Stepwise substitutions in a helical minibinder directed at a Bifidobacterium antitoxin

The target was an antitoxin from Bifidobacterium, possibly one domain of a longer protein. Antitoxins are best known for neutralizing a partner toxin in bacteria. The binder was a 66-residue minibinder. All structures and effects on binding described here were computed, and however reasonable they look, none has been measured.

Target sequence: MSGTIHADRRYRDETNLLRLVEHLEHAFADASQVDSADALESDRRLFNSVAMEMLQAQESARRLSDEFLSSAPALPWKELRGLRNIIVHQYDEIESHALYESATANVKSLLEQLRPYVATIEDE
Starting binder sequence: SEEIEYLYRLAERLLERAQRYQEQAKNGSGIAAVAAAIIAFFLLQYAALILNRIERLEEEERRRRQ

Backbone model:
Amino acid sequence: MSGTIHADRRYRDETNLLRLVEHLEHAFADASQVDSADALESDRRLFNSVAMEMLQAQESARRLSDEFLSSAPALPWKELRGLRNIIVHQYDEIESHALYESATANVKSLLEQLRPYVATIEDE
Amino acid sequence: SEEIEYLYRLAERLLERAQRYQEQAKNGSGIAAVAAAIIAFFLLQYAALILNRIERLEEEERRRRQ
Repeated sequence: MSGTIHADRRYRDETNLLRLVEHLEHAFADASQVDSADALESDRRLFNSVAMEMLQAQESARRLSDEFLSSAPALPWKELRGLRNIIVHQYDEIESHALYESATANVKSLLEQLRPYVATIEDE
Repeated sequence: SEEIEYLYRLAERLLERAQRYQEQAKNGSGIAAVAAAIIAFFLLQYAALILNRIERLEEEERRRRQ
């Protein structure tokens, strides 16, 4: 464990939240370089970048503490993690239309919802 | 098939939960609204993956009938 500074749970949650935001911003920026899902599919390097950023965003969200997540109504995180494992193991391909919509419209909506809180962390 | 029906019901439950969390995020403030927004976002992501899985299973069933 860190010996000189106690990592408090809030600091770790804030760090993972900022990482989540960074990955979502990168996914949005990359996906926004094209104007359609078909165009994204045609650019394998860009497609792979968007997919990786979205997966890294999920990983950052997974690292958020139970206490952070319980501030909203309870969600069965064990079942949600189990669902991810089932889909990943049975799925080895990401569909370009789903990825494009997720990385553009859905990411934009989430980033707008997160912005006021993220601003308070960055002003610290 | 039973797997497809199970997956549809699972996706439906995830979408309904995501909608409730989206409303909590919209109507709330502070850390609770942020948590709700994140939960809703990933529930939508999982539902989309399930729907893609269903589409593949339906295509496989159609090919088996030909």

In the starting model, the binder lay against a mostly helical face of the target, edged by loops, and its second helix made most of the contacts. At the center, binder Phe41 sat among target Leu24, Met54, Asn106, Val107 and Leu110, while binder Phe42 rested on target Leu20, Ala57, Gln58 and Ala61. Binder Ile38 reached target Leu20, Leu64, Phe68 and Leu114. Small binder residues, Ala32, Ala35 and Ala37, lay close to target Ser71, Phe68, Leu69 and Gln113. Towards the end of the helix the surroundings became more polar: binder Asn52 touched target Glu95, and binder Arg56 formed a salt bridge with target Glu93. The first helix contributed less, chiefly through binder Tyr21, which lay on target Ala72, Pro73 and Leu75 and hydrogen-bonded to the backbone of Pro73 and Ala74. Each step below was compared with the parent sequence, meaning the best design reached by that point.

Step 1. Ile31→Phe plus Leu49→Gln was predicted to be damaging, and the parent sequence was kept. In the parent, binder Ile31 touched target Phe68 and Tyr117, and binder Leu49 lay on target Ile87 and Tyr91. The model could not place the new side chains reliably, so their contacts are unknown. Phe is bulkier than Ile and may have been hard to fit at position 31, but the two effects cannot be separated.

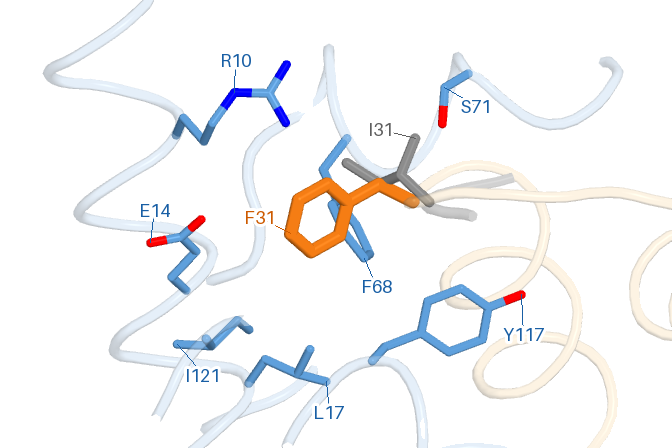
Close-up of Ile31→Phe, with the old side chain gray, the new one orange and target residues, including Phe68, Ser71 and Tyr117, blue. These views use one predicted model apiece and draw its polar contacts as dashes; the text counts only contacts that most of the models share.

Step 2. The pair Phe42→Ser plus Asn52→Ile was also predicted to be damaging and was not carried forward. Binder Phe42 had covered target Leu20, Ala57, Gln58 and Ala61, while binder Asn52 had touched target Glu95. No dependable placement was obtained for either replacement. Ser is much smaller and more polar than Phe, so it probably could not fill the same largely nonpolar space.

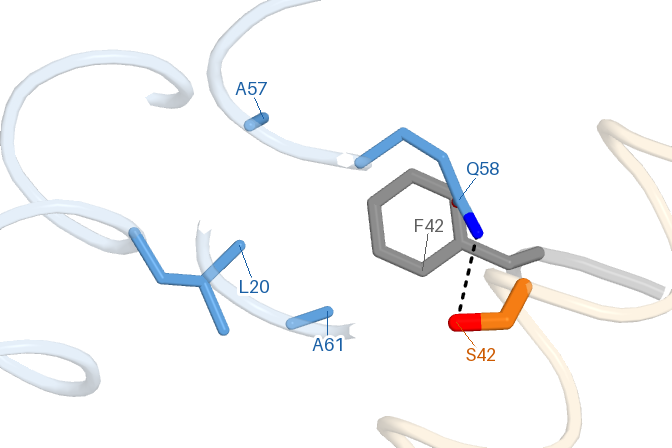
Close-up of Phe42→Ser, with target Leu20, Ala57, Gln58 and Ala61.

Step 3. Ala35→Leu plus Ala37→Phe enlarged two small residues, a change predicted to be damaging; the parent sequence stayed as it was. Binder Ala35 had rested on target Phe68 and Leu69, and binder Ala37 on target Gln113. The modelled position of the variant was too uncertain to show what replaced those contacts. Crowding by the larger side chains is a plausible cause.

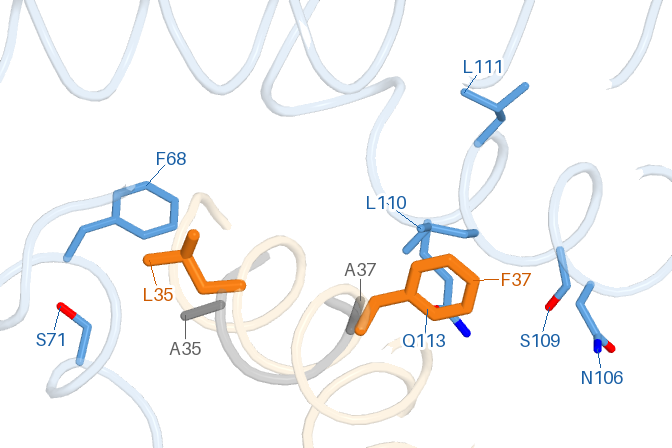
Close-up of Ala35→Leu plus Ala37→Phe, laid onto the earlier design's pose, with target Phe68, Ser71, Leu110 and Gln113 among the residues drawn.

Step 4. Ala37→Gly plus Leu49→Ile was predicted to be tolerated, with about the same binding as the parent sequence, which was therefore retained. Gly37 made only marginal contact with target Leu110 and Gln113. Ile49 kept the contact with target Ile87 but lost the one with Tyr91, and binder Tyr46 no longer lay on target Gln58. Both substitutions altered size only modestly and kept the side chains nonpolar, which may be why the effect was small.

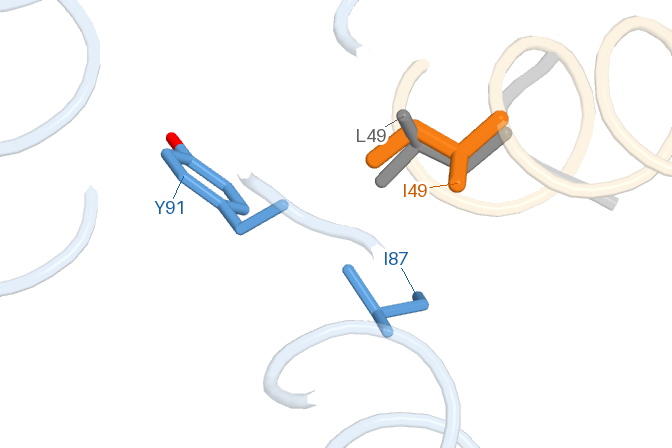
Close-up of Leu49→Ile, with target Ile87 and Tyr91.

Step 5. With Ile31→Glu plus Leu49→Gln, the change was predicted to be advantageous, and both substitutions entered the parent sequence. Glu31 still lay against target Phe68 and Tyr117, whereas Gln49 had no steady partner on the target. Elsewhere, binder Tyr21 lost its packing on target Pro73 and its hydrogen bond to that residue's backbone, and binder Ile38 lost target Phe68. The contacts listed do not explain the gain. Step 1 had paired the same Gln49 with Phe31, however, so with Gln at 49, Glu was favored over Phe at 31.

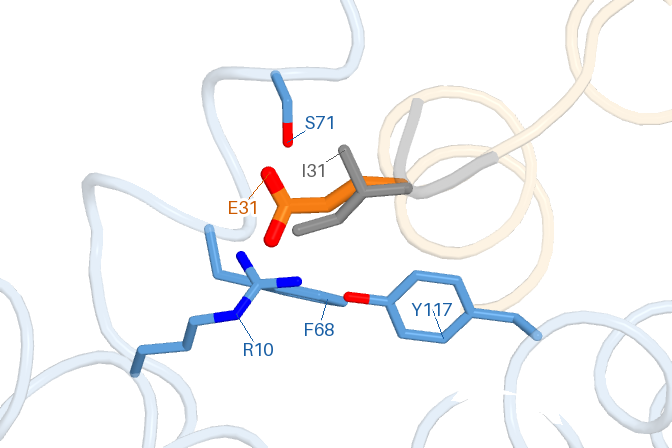
Close-up of Ile31→Glu, with target Arg10, Phe68, Ser71 and Tyr117.

Step 6. Ala32→Ser plus Phe41→His was predicted to be strongly damaging, leaving the parent sequence unchanged. Ser32 gained a hydrogen bond to the backbone of target Ser71, and binder Glu31 gained one to target Tyr117. Binder Tyr46 also reached target Arg84, and binder Ile50 reached Ile87. Against this, His41 kept target Asn106, Val107 and Leu110 but lost Leu24 and Met54, and binder Gln45 lost its hydrogen bond to target Ser102. His is more polar than Phe and probably suited this greasy pocket less well; the new hydrogen bonds did not make up the difference.

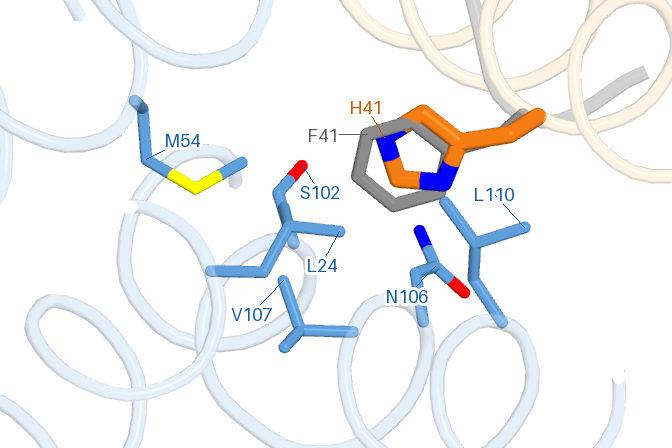
Close-up of Phe41→His, with target Leu24, Met54, Ser102, Asn106, Val107 and Leu110.

Step 7. Ala37→Gly plus Ile38→Leu was likewise predicted to be strongly damaging and was set aside. Binder Ala37 had touched target Gln113, and binder Ile38 had packed against target Leu20, Leu64 and Leu114. The new arrangement could not be modelled with confidence. Because Gly37 had been tolerated alongside Ile49 in step 4, suspicion falls on Leu38, whose differently branched side chain may have fitted less well. That earlier test used a different parent, so the point remains open.

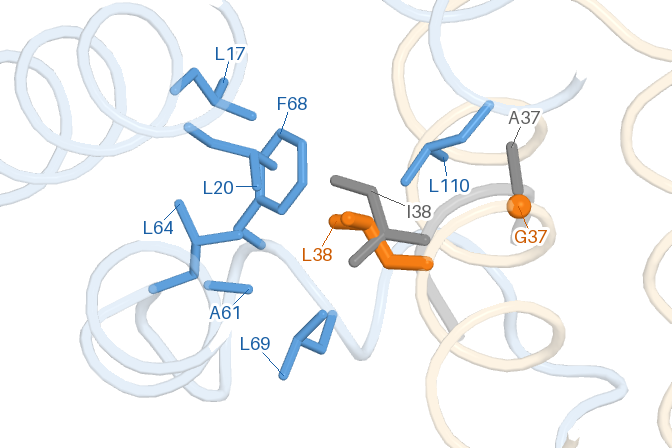
Close-up of Ile38→Leu plus Ala37→Gly, with target Leu20, Leu64, Phe68 and Leu110 among the residues drawn.

Step 8. Glu31→Ile plus Gln49→Phe, which restored the original residue at 31, was predicted to be damaging, and the parent sequence was kept. Ile31 touched the same target residues as Glu31 had, Phe68 and Tyr117. Phe49 gained contacts with target Ile87 and Ile94, where Gln49 had made none that lasted. The contacts therefore improved on paper and do not account for the loss.

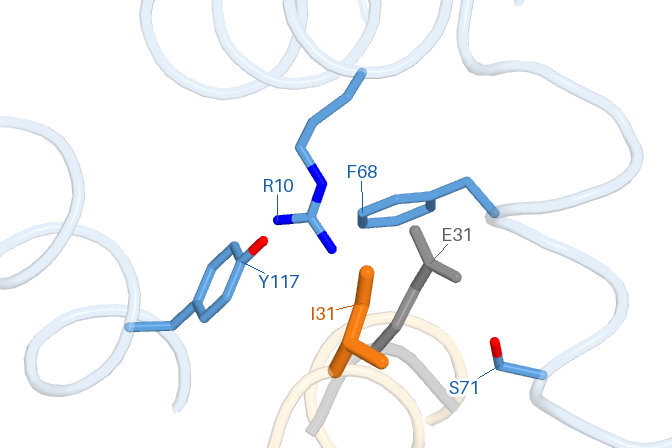
Close-up of Glu31→Ile, with target Arg10, Phe68, Ser71 and Tyr117.

Step 9. Ala32→Leu plus Asn52→Asp was predicted to be strongly damaging; neither substitution was retained. In the parent, binder Ala32 lay on target Ser71 and binder Asn52 on target Glu95. Where the replacements would sit could not be established. Asp52 would bring a negative charge towards the negatively charged Glu95, so repulsion may have contributed, although the larger Leu32 could equally be at fault.

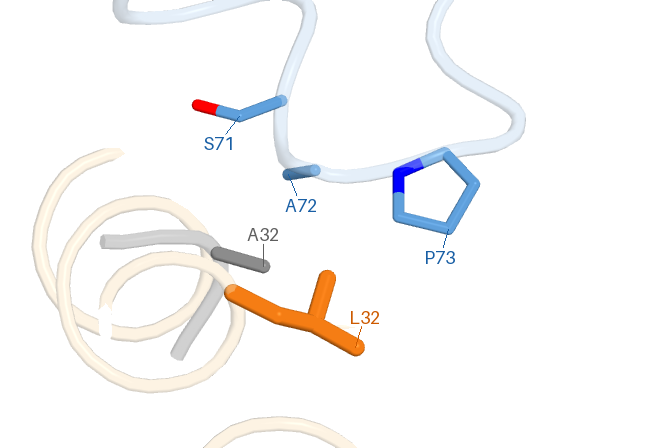
Close-up of Ala32→Leu, laid onto the earlier design's pose, with target Ser71, Ala72 and Pro73.

Step 10. Replacement of Glu31→Leu plus Gln45→Glu was predicted to be strongly damaging, and the parent sequence stood. Binder Glu31 had rested on target Phe68 and Tyr117, and binder Gln45 had hydrogen-bonded to target Ser102. The model offered no reliable view of the new contacts. The pair removed a charge at 31 and introduced one at 45, and either change in polarity could have upset the interface.

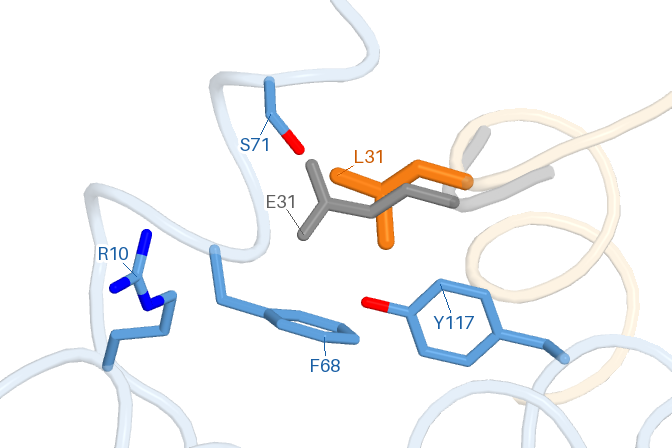
Close-up of Glu31→Leu, with target Arg10, Phe68, Ser71 and Tyr117.

Step 11. Gln22→Tyr plus Ile39→Tyr was predicted to be strongly damaging and was not adopted. Binder Gln22, on the first helix, had no lasting contact with the target, while binder Ile39 packed against target Leu69. Neither Tyr could be positioned with confidence. At 39, Tyr is larger than Ile and carries a polar hydroxyl, which may suit the neighborhood of Leu69 poorly.

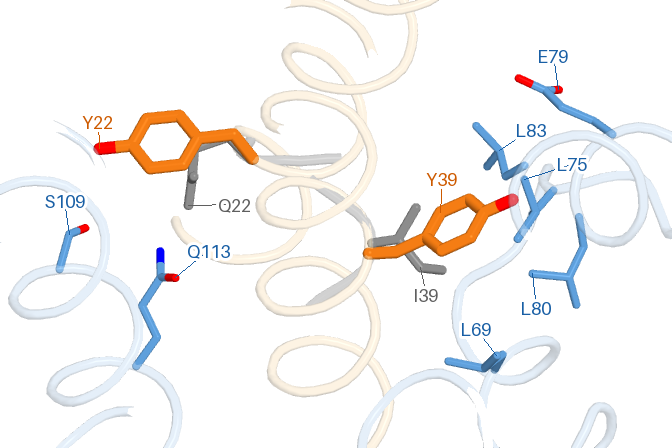
Close-up of Ile39→Tyr plus Gln22→Tyr, laid onto the earlier design's pose, with target Leu69, Leu75, Glu79 and Gln113 among the residues drawn.

Step 12. Ile39→Gln plus Tyr46→Gln was predicted to be strongly damaging, so the parent sequence was unchanged. Binder Ile39 had met target Leu69. Binder Tyr46 had packed on target Leu83, Ile86 and Ile87 and hydrogen-bonded to the backbone of Leu83. The fate of these contacts could not be resolved. Gln is a polar replacement at two positions that faced mainly nonpolar target residues, a likely mismatch.

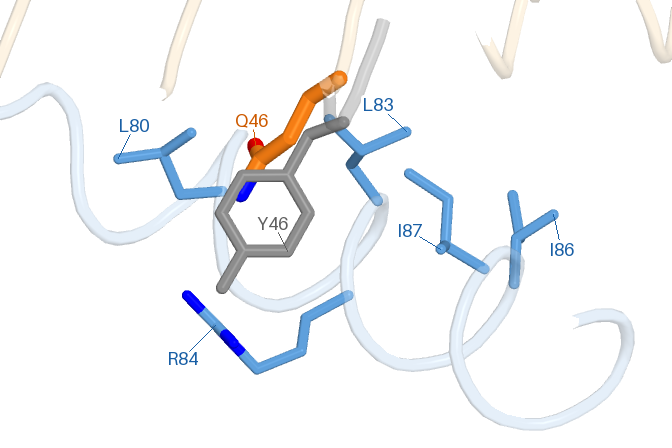
Close-up of Tyr46→Gln, with target Leu80, Leu83, Arg84, Ile86 and Ile87.

Step 13. Ile39→Ala plus Phe41→Ala was predicted to be strongly damaging, and neither was carried forward. Binder Ile39 had covered target Leu69, and binder Phe41 had filled the space between target Leu24, Met54, Asn106, Val107 and Leu110. No trustworthy placement emerged for the variant. Ala is far smaller than either residue, so lost nonpolar contact is the simplest explanation.

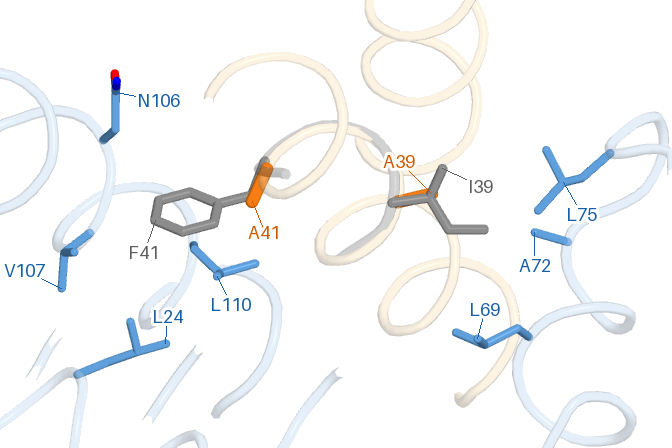
Close-up of Phe41→Ala plus Ile39→Ala, laid onto the earlier design's pose, with target Leu24, Leu69, Asn106, Val107 and Leu110 among the residues drawn.

Step 14. Glu31→Ile plus Tyr46→Val was predicted to be strongly damaging, and the parent sequence was retained. Binder Glu31 had contacted target Phe68 and Tyr117; binder Tyr46 had lain on target Leu83, Ile86 and Ile87, with a hydrogen bond to the backbone of Leu83. The new contacts could not be modelled dependably. Val is much smaller than Tyr and lacks its hydroxyl, so it could not have reproduced that set of contacts.

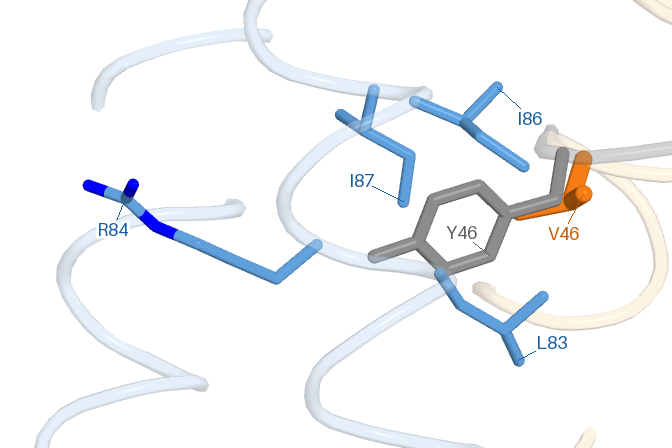
Close-up of Tyr46→Val, with target Leu83, Arg84, Ile86 and Ile87.

Step 15. Gln24→Ile plus Asn52→Ser was predicted to be strongly advantageous, and both substitutions joined the parent sequence. Binder Gln24 had only grazed target Ala72 and Pro73, whereas Ile24 packed firmly on Pro73. Ser52 kept the contact with target Glu95. Nearby, binder Gln49 gained a hydrogen bond to the backbone of Glu95 and binder Ala48 met target Ala98, while binder Glu31 hydrogen-bonded to target Tyr117. Only the contact of binder Tyr21 with target Ala72 was lost. A nonpolar side chain against Pro73 is a sensible match, though the share owed to each substitution is unknown.

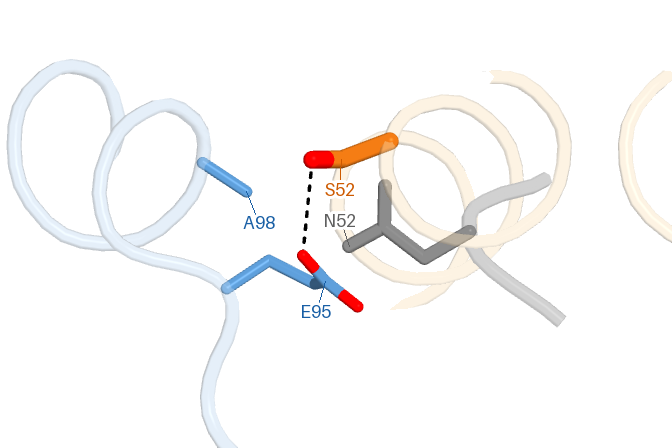
Close-up of Asn52→Ser, with target Glu95 and Ala98.

Step 16. Tyr46→Phe plus Ala48→Leu was predicted to be advantageous, and both were added to the parent sequence. Binder Tyr46 had packed on target Ile86, Ile87 and Gln90 and hydrogen-bonded to the backbone of Ile87; Phe46 held no steady contact. Leu48 kept target Ala98 and added Glu101. Binder Arg53 gained a hydrogen bond to the backbone of target Glu93 and a salt bridge with Glu95. This pairing of opposite charges may have outweighed what was lost at 46.

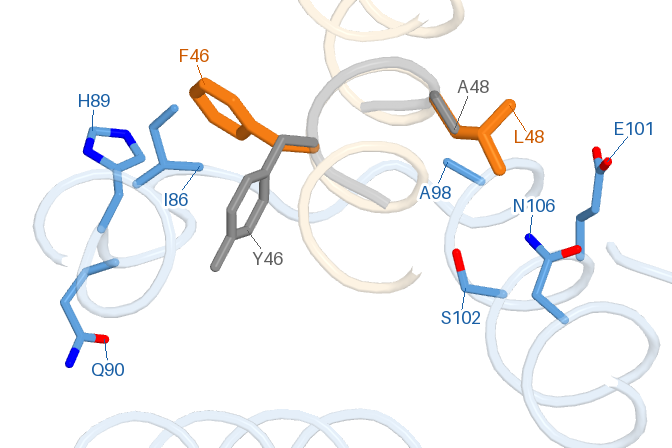
Close-up of Tyr46→Phe plus Ala48→Leu, with target Ile86, Gln90, Ala98 and Glu101 among the residues drawn.

Step 17. Gln49→Ile plus Arg53→Tyr was predicted to be damaging, and the parent sequence was kept. Ile49 exchanged contacts with target Glu95 and Ala98, including the hydrogen bond to the Glu95 backbone, for packing on Ile87, Gln90, Tyr91 and Ile94. Tyr53 touched only target Gln90. Binder Ile38 regained target Leu64, Gln45 regained its hydrogen bond to Ser102, and Phe46 met Ile87, but binder Val34 lost Phe68 and Leu48 lost both Ala98 and Glu101. Removing the positive charge of Arg53 from beside Glu95 probably contributed.

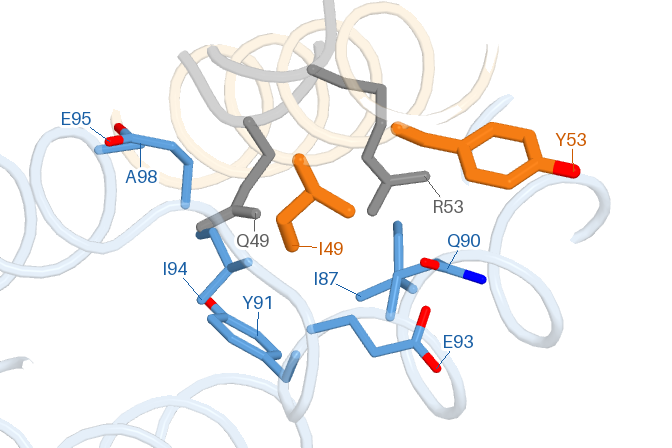
Close-up of Gln49→Ile plus Arg53→Tyr, with target Ile87, Gln90, Glu93, Glu95 and Ala98 among the residues drawn.

The best design overall was the parent sequence left standing after step 17. It carried six substitutions: Gln24→Ile, Ile31→Glu, Tyr46→Phe, Ala48→Leu, Leu49→Gln and Asn52→Ser. Together they were predicted to be strongly advantageous relative to the starting design, and the complex was modelled with confidence.

Final binder sequence: SEEIEYLYRLAERLLERAQRYQEIAKNGSGEAAVAAAIIAFFLLQFALQILSRIERLEEEERRRRQ

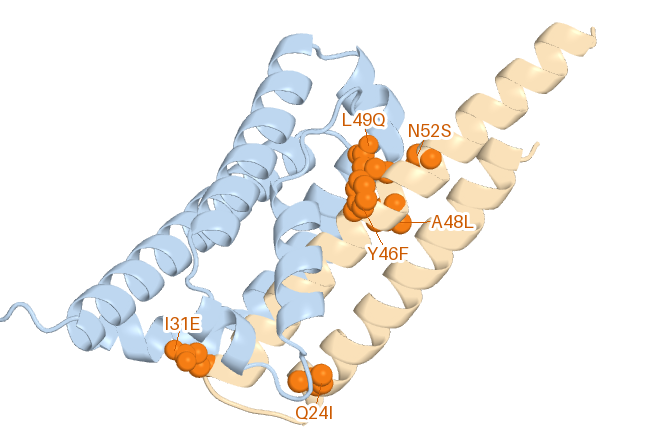
The whole final complex, with the target pale blue, the binder pale orange and the side chains that differ from the start shown as orange spheres.

What this target wants from a binder, as far as the predictions show, is a nonpolar helix face that turns polar and positively charged towards one end. Binder positions 38, 41 and 42 carried the center, against target Leu20, Leu24, Met54, Ala57, Ala61, Val107, Leu110 and Leu114. The predictions favored Phe at 41 and 42, and Ile at 38; polar or much smaller replacements at 41 and 42 appeared only in damaging pairs. Binder positions 32, 35 and 37 were best left small, with Gly at 37 tolerated in one pairing. Ile was also favored at 39, where Tyr, Gln and Ala all belonged to strongly damaging pairs.

At 31, Glu was favored over Phe when Gln occupied 49, and the pairs that replaced Glu with Ile or Leu did worse, although each carried a second change. Position 24 suited a nonpolar residue facing target Pro73, and 48 suited Leu near Ala98 and Glu101. Near target Glu93 and Glu95, the predictions favored Arg at 53 and 56, Ser at 52 and Gln at 49; an added negative charge or a nonpolar residue at 52 is best avoided. Position 46 is less clear: Phe was accepted alongside Leu48, while Gln and Val came only in damaging pairs. Since most substitutions were tried in pairs, testing them singly would be the natural way to settle these doubts.